# Reading a minibinder interface on an ImpA N-terminal domain protein

The target is an ImpA N-terminal domain-containing protein from Enterobacteriaceae.

Target sequence: MSMLNTLLSACQTEQEPLLVATRERVAQWGSWLQPLSGQSPAGEDPGYDDDFQQMREEVNKLSGADTELICRLAEKLLTTTAKDIRVATYYCRAKLHREGEQGLAEGLELLAGLLERFGP

Starting minibinder, 67 residues: MRLYFDEDGNLVIEEDDDDDDDEGFREALRILYEAIQALRGGKRISKRRIRSIFRLAPLLYRYRKRR

Here is the predicted structure of the unmutated complex.
């Protein structure tokens, strides 16, 4: 049975219209959620990737951090290198700083999509 | 792994030796979707809940790699 049915069971039926809308917004992410080419659809651990290291250094600043740079690096990593949950989390934090709770909602939709498609 | 909120509202993450991580994964997705629906519905989310969400993803990364 699909993950959709599992999520609906966990999220309660009275919330179904919002859940459907959330699924549609997740689908609009396009290449951010498409499998990467190659042997692994989620890519390889980006731990030694220069972009990943640069993003982590920027996130650790928090005060004065270049949140636009964090978003650009996250997009590059997620669309070309790895569907990495840590990258998506840093993206969520950057979106929260840039766009408030609406940016957080967008980031969480991406994170949920990554977990659903590339999770266990 | 088991995920729940304690009596004070803190997210508790319990790791165990059981190889069945599907329940923890489903709980993590439920938490994310509930947060998304609250934000899209115009409800505010507490700072405590936001902190819990940001702690969740690194832990799921460890369990995802093991599977």

The site is a helical surface on the target. L104, L108, L111, A112 and L115 form a hydrophobic strip, bordered by charged residues including R25, R86, E101 and E109. The binder covers it with two helices: the first carries F25, Y33, I36 and R40, and the second F54, L60 and Y61.

All structures and outcomes here reflect how a prediction model sees the interface, and none was measured in a lab. Each step is compared with the parent, meaning the best design so far. Substitutions are always in the binder.

## 1. R26S/I36W

On the first helix, R26 has no consistent partner, while I36 nestles against target T22, L108 and E109. The modelled interaction gets much weaker, and the parent stays. No reliable binding pose emerges, plausibly because tryptophan is too large for the space at 36, although R26S is not tested separately.

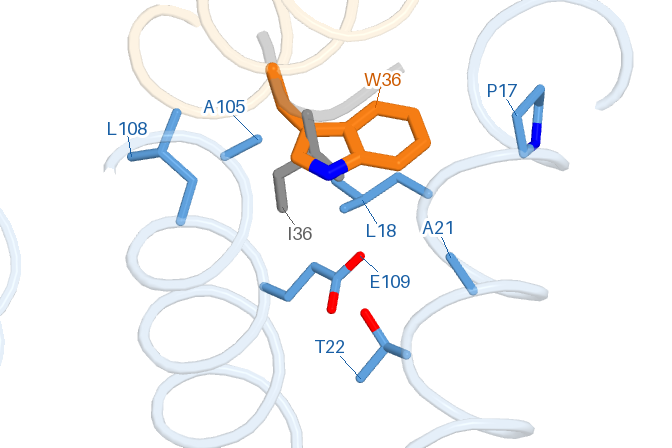
I36W near target T22, L108 and E109, with the old side chain gray, the new one orange and target residues blue. In every panel, a dashed line is a polar contact in that particular model; the discussion ignores those that don't recur across predictions.

## 2. I36E/L60V

I36 changes again, now with second-helix L60, which rests on target L115. The pair is predicted to diminish binding and is dropped. The binder cannot be placed with confidence. Burying a carboxylate between target L108 and the like-charged E109 is a likely cost, and valine may also fall short of L115.

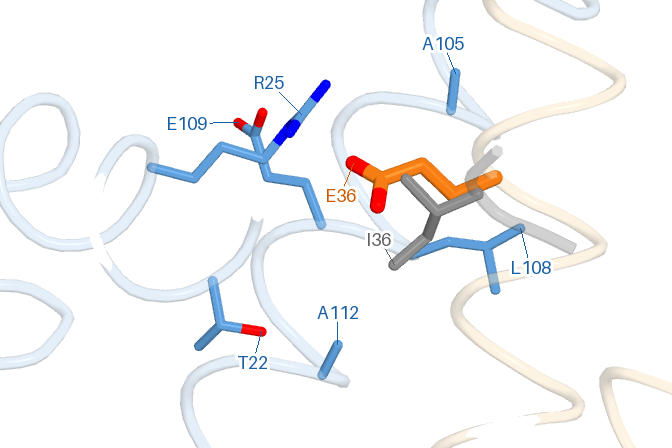
I36E among target T22, R25, L108 and E109.

## 3. F25Y/L32V/Y33W/I50F

In the parent, F25 meets target L115, G119 and P120; L32 meets L111 and A112; Y33 meets L7, L19, T22 and A112; and I50 meets L104. The calculation strongly disfavors the combination, so none of it is kept. Without a dependable pose the cause is uncertain, but several conservative changes in size may add up to a poor fit.

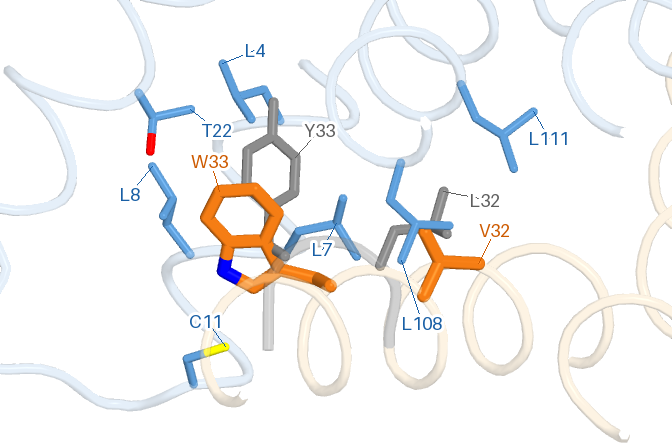
Y33W and L32V beside target L7, T22, L108 and L111.

## 4. L32I/P58M

L32 lies against target L111 and A112, while P58, within the second helix, makes no steady contact. These substitutions are predicted to be beneficial, and both enter the parent.

I32 only grazes target L108, A112 and L115, but M58 reaches R86. Binder F54 also gains target T89, and Y61 hydrogen-bonds to target D84. Replacing proline may regularize the helix while supplying a longer side chain, though neither change is isolated.

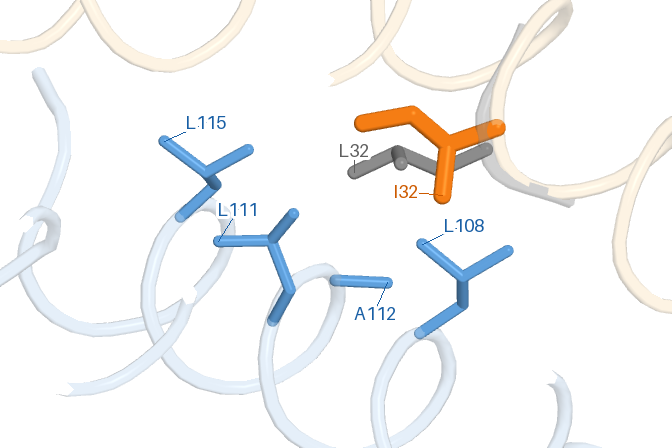
L32I facing target L108, L111, A112 and L115.

## 5. A57G/Y61H

On the second helix, A57 now touches target L111, and Y61 leans on I85 while hydrogen-bonding to D84. The modelled interaction gets stronger, and the pair is carried forward.

G57 brushes target I85 and T89, and H61 lies against R86. Binder I32, F54 and M58 pick up target L111, L96 and T89, respectively. The smaller residues may let their neighbors settle closer.

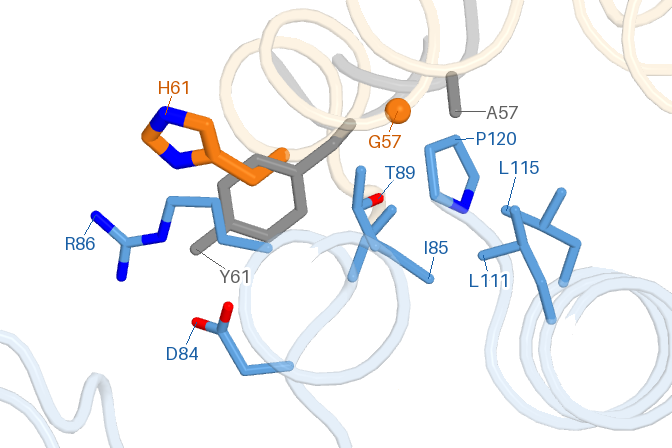
Y61H and A57G near target D84, I85, R86 and T89.

## 6. L39W/R44N

L39 sits against target E101, L104 and A105, and loop residue R44 forms a salt bridge with E101. This step is predicted to be very harmful and is discarded. No trustworthy pose remains. Tryptophan probably crowds this end of the site, and neutral asparagine cannot preserve the charge pair.

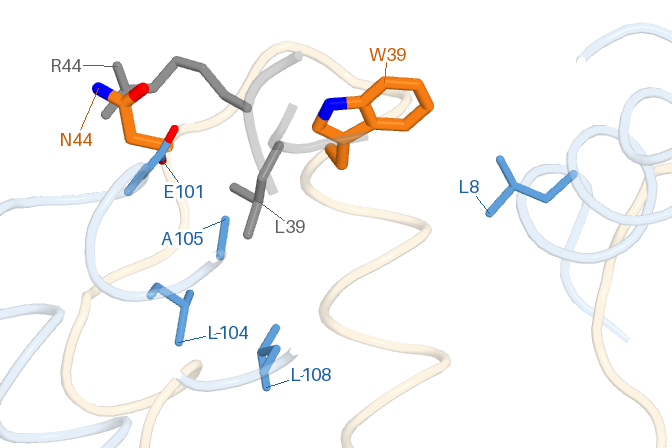
L39W and R44N laid onto the parent's pose, near target E101, L104 and A105.

## 7. Q37I/L39I

Q37 skims target L18 and L19, and L39 still contacts E101, L104 and A105. The calculation favors the two isoleucines, making this the new parent.

I37 sits fully against target Q15, L18 and L19, I39 retains leucine's partners, and binder Y33 adds a hydrogen bond to target R23. A nonpolar residue at 37 plausibly suits the target's leucines better than an amide does, but I39 may contribute too.

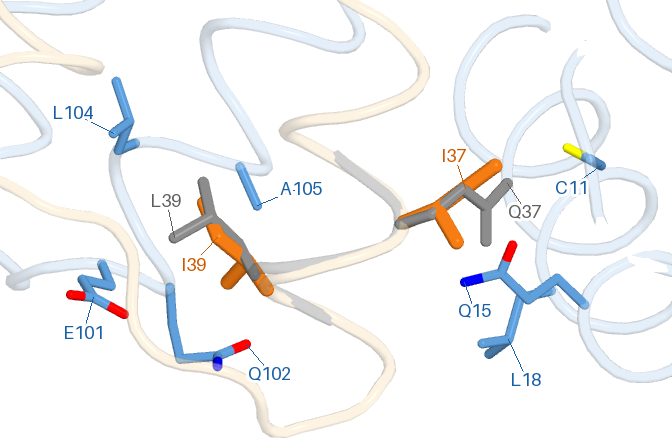
Q37I and L39I with target Q15, L18, E101, L104 and A105.

## 8. I39F/K65H

I39 adjoins target E101, L104 and A105, while K65, late in the second helix, has a glancing contact with D45. The predicted effect is deleterious, so the parent is unchanged.

F39 keeps the same partners, and H65 has none. Binder L60 gains target I85, but R64 loses target P120. The ring at 39 may add bulk without benefit, though the contacts do not settle the cause.

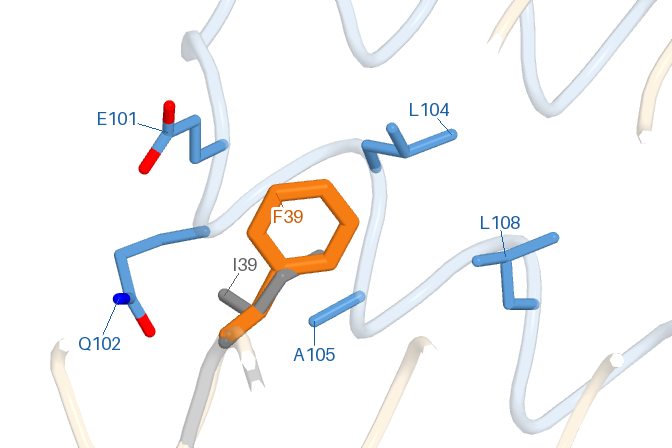
I39F beside target E101, Q102, L104 and A105.

## 9. F25M/I50F

F25 covers target M3, L115, G119 and P120, and I50 touches L104 at the opposite end of the strip. Binding is predicted to diminish, and neither substitution is retained.

M25 holds only target L115 and P120. F50 spreads across L96, E101 and L104, and binder I39 gains target Q102. Lost aromatic coverage at 25 may outweigh these additions, or F50 may fit awkwardly despite touching more.

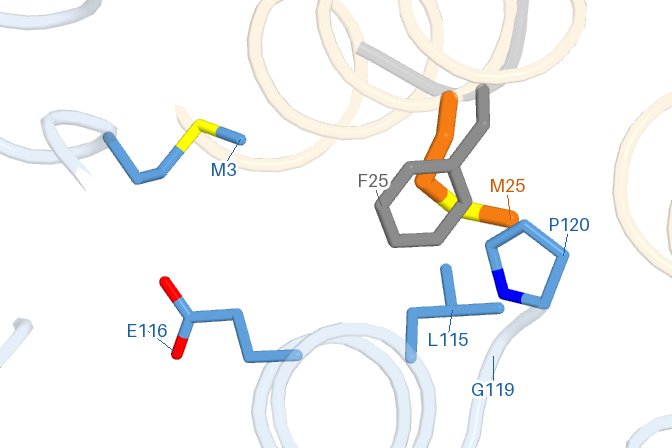
F25M near target M3, L115, G119 and P120.

## 10. R64I

Near the end of the second helix, R64 hydrogen-bonds to the backbone of target K83 and contacts P120. This single substitution is predicted to boost binding and joins the parent.

I64 settles against target I85 and F118. Binder H61 gains target I85, K65 makes a backbone-to-backbone hydrogen bond with F118, and the R44 salt bridge to E101 reappears. A compact hydrophobic side chain seems to seat this helix end better than a long, charged one.

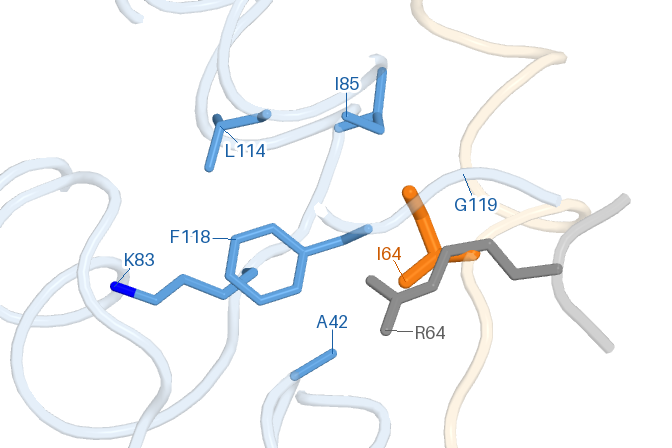
R64I, with the old binder laid onto the new pose, near target K83, I85 and F118.

## 11. Y33A/I37A/I39Q/F54R

Y33 spans target L7, L19, T22 and A112 and hydrogen-bonds to R23 and E116. I37 and I39 hold the patches around target L18 and L104, and F54 contacts target T89, C92, R93, L96 and L104. The modelled interaction becomes far weaker, and the set is rejected.

No convincing pose is found. Stripping nonpolar surface from both helices is the likely reason, perhaps compounded by placing arginine beside target R93.

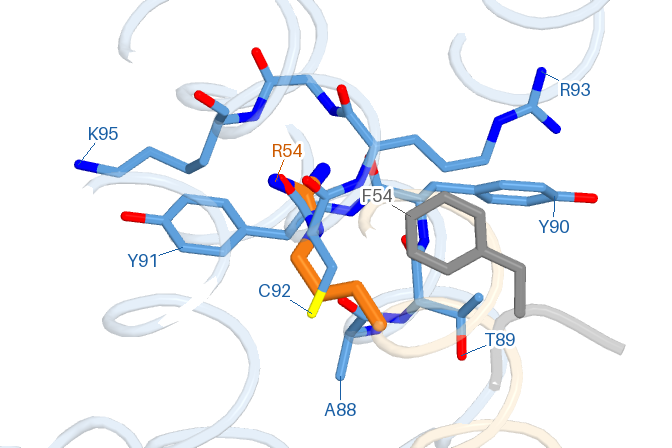
F54R laid onto the parent's pose, near target T89, C92 and R93.

## 12. D19V/I45L

Both positions lie in binder loops: D19 has no regular partner, and I45 touches target E101. The pair is predicted to be neutral, so the parent stands.

V19 remains unengaged, L45 makes a backbone hydrogen bond to target E101, and binder I50 loses target L96. These small shifts may offset each other.

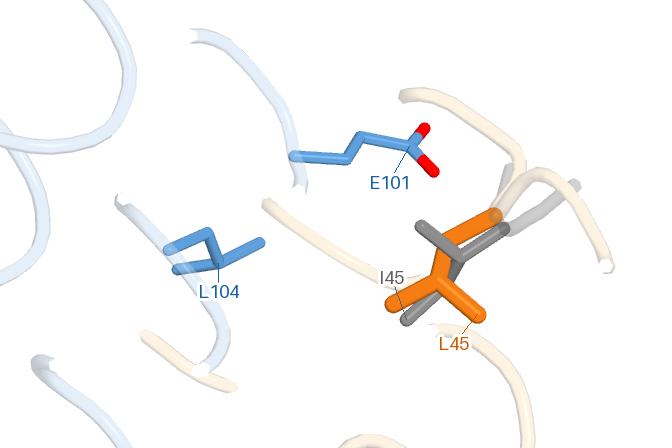
I45L next to target E101 and L104.

## 13. Y33K/I64Y

Y33 holds its broad patch, including hydrogen bonds to target R23 and E116, while I64 rests on I85 and F118. The calculation disfavors this step, and it is set aside.

Neither new residue keeps a steady contact. Binder R26, I37 and H61 also lose target M3, Q15 and I85, respectively. Lysine probably cannot replace a flat ring at 33, and tyrosine may be the wrong shape at 64.

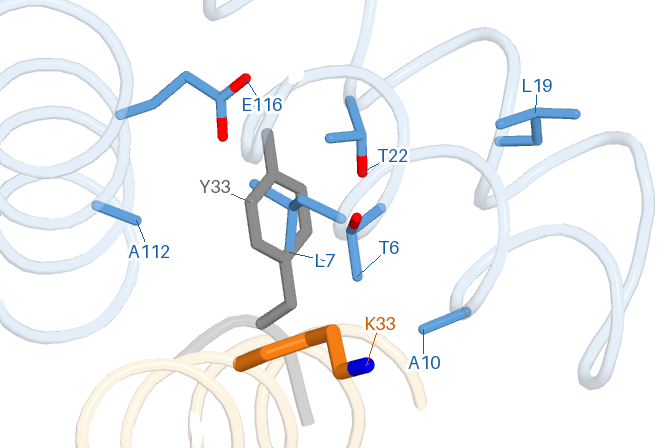
Y33K among target L7, L19, T22, A112 and E116.

## 14. R40E/L60I

R40 forms a salt bridge with target E109, hydrogen-bonds to Q102, and lies against A105 and the like-charged R25. L60 contacts target L115. Predicted binding drops sharply, and the parent is kept.

The pose becomes uncertain. Glutamate might complement target R25, but it would turn attraction to E109 into repulsion, which may matter more. Branching close to the backbone at 60, as in step 2, could also hurt.

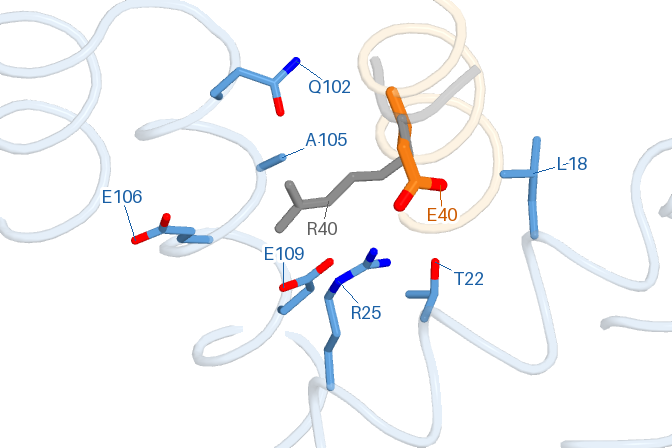
R40E laid onto the parent's pose, near target R25, Q102 and E109.

## 15. L3I/F5I

L3 and F5 belong to the binder's first strand, and neither steadily touches the target. The pair is predicted to be helpful and is adopted.

The isoleucines make no target contacts either. Elsewhere, binder F25 gains target M3 and I39 gains Q102, while H61 loses I85. An effect through the binder's own fold is possible, but the contacts offer no clear explanation.

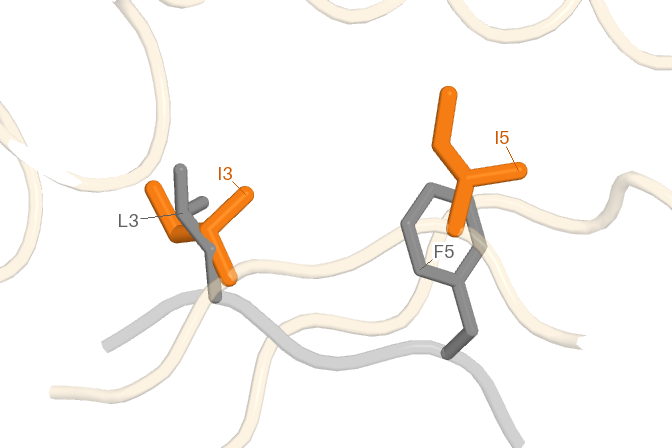
L3I and F5I, with no target residue near enough to draw.

## 16. R40M/I53R

R40 still links target Q102 and E109, and second-helix I53 lightly touches L108. This pair is predicted to be strongly deleterious and goes no further.

The model finds no secure placement. Methionine, like glutamate earlier, gives up the salt bridge, while R53 may push a charge into the hydrophobic strip. Either could account for the loss.

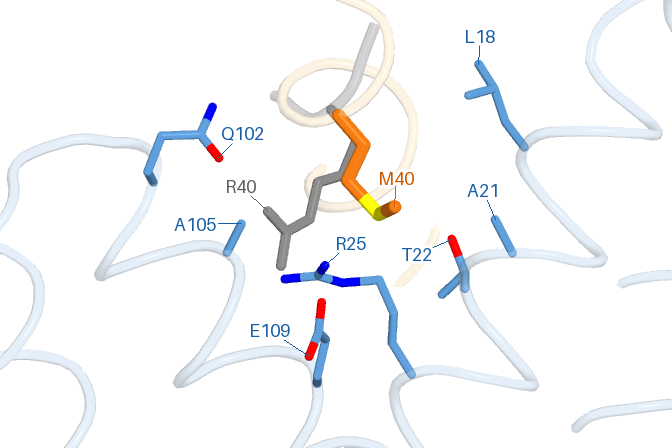
R40M beside target R25, Q102, A105 and E109.

## 17. G9D/I13V/R51D/K65A

G9 and I13 in the second strand and R51 in the second helix lack steady target contacts. K65 touches target P120 and shares a backbone hydrogen bond with F118. The modelled interaction strengthens, and all four pass into the parent.

None of the new residues engages the target consistently. Binder R30 gains target M3, and Y33 gains M3 and L4 while giving up L19. Binder F25 loses M3, and Y63 loses target P120. This suggests a shift toward the target's N-terminus, but it cannot be traced to one substitution.

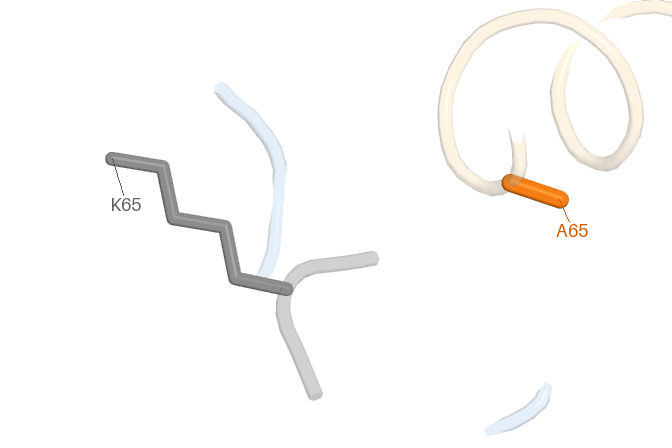
K65A, with the old binder laid onto the new pose and no target residue near enough to draw.

## 18. Y33D

Y33 now contacts target M3, L4, L7, T22, A112 and E116, with a hydrogen bond to E116. Aspartate is predicted to diminish binding, so tyrosine stays.

D33 touches only target L18, and binder R26, L29 and R30 all lose target M3. A short acid presumably cannot fill this largely nonpolar space and may be repelled by target E116.

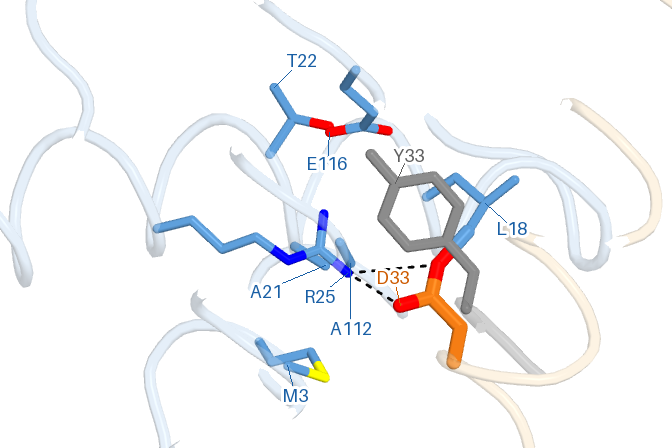
Y33D near target M3, L18, T22, A112 and E116.

## What the predictions favor for this target

The best design comes from step 17, and its modelled interaction is far stronger than that of the start. It carries L3I/F5I/G9D/I13V/L32I/Q37I/L39I/R51D/A57G/P58M/Y61H/R64I/K65A.

Final sequence: MRIYIDEDDNLVVEEDDDDDDDEGFREALRIIYEAIIAIRGGKRISKRRIDSIFRLGMLLHRYIARR

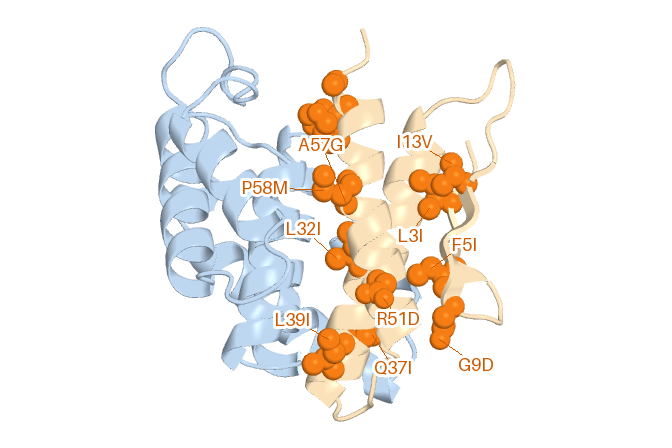
The final complex, with the target pale blue, the binder pale orange and side chains that differ from the start as orange spheres.

The predictions favor a closely fitted hydrophobic face. Binder L29, I32, I36, I39, I50 and L60 cover the target's leucine-rich strip with medium-sized aliphatic side chains, and I37 extends that surface to target L18 and L19. Aromatics occupy the flanks: F25 at target P120, F54 between target T89 and L104, and Y33 across the target's N-terminal helix and E116. Of these, only Y33 is tested alone.

At the rim, the favored designs keep binder R40 and R44 opposite target E109 and E101. Around target R86, they combine methionine at 58 with glycine at 57 and histidine at 61. Isoleucine is favored over arginine at 64, although it is not among the final model's steady contacts.

The calculations argue against added bulk or polarity at binder positions 36 and 39, replacing Y33, removing the positive charge at 40, and putting arginine at 53 or 54. Most of those warnings come from combined substitutions, so they are best read as a pattern: match the nonpolar center in size and shape, and preserve the charge pairs at its edge.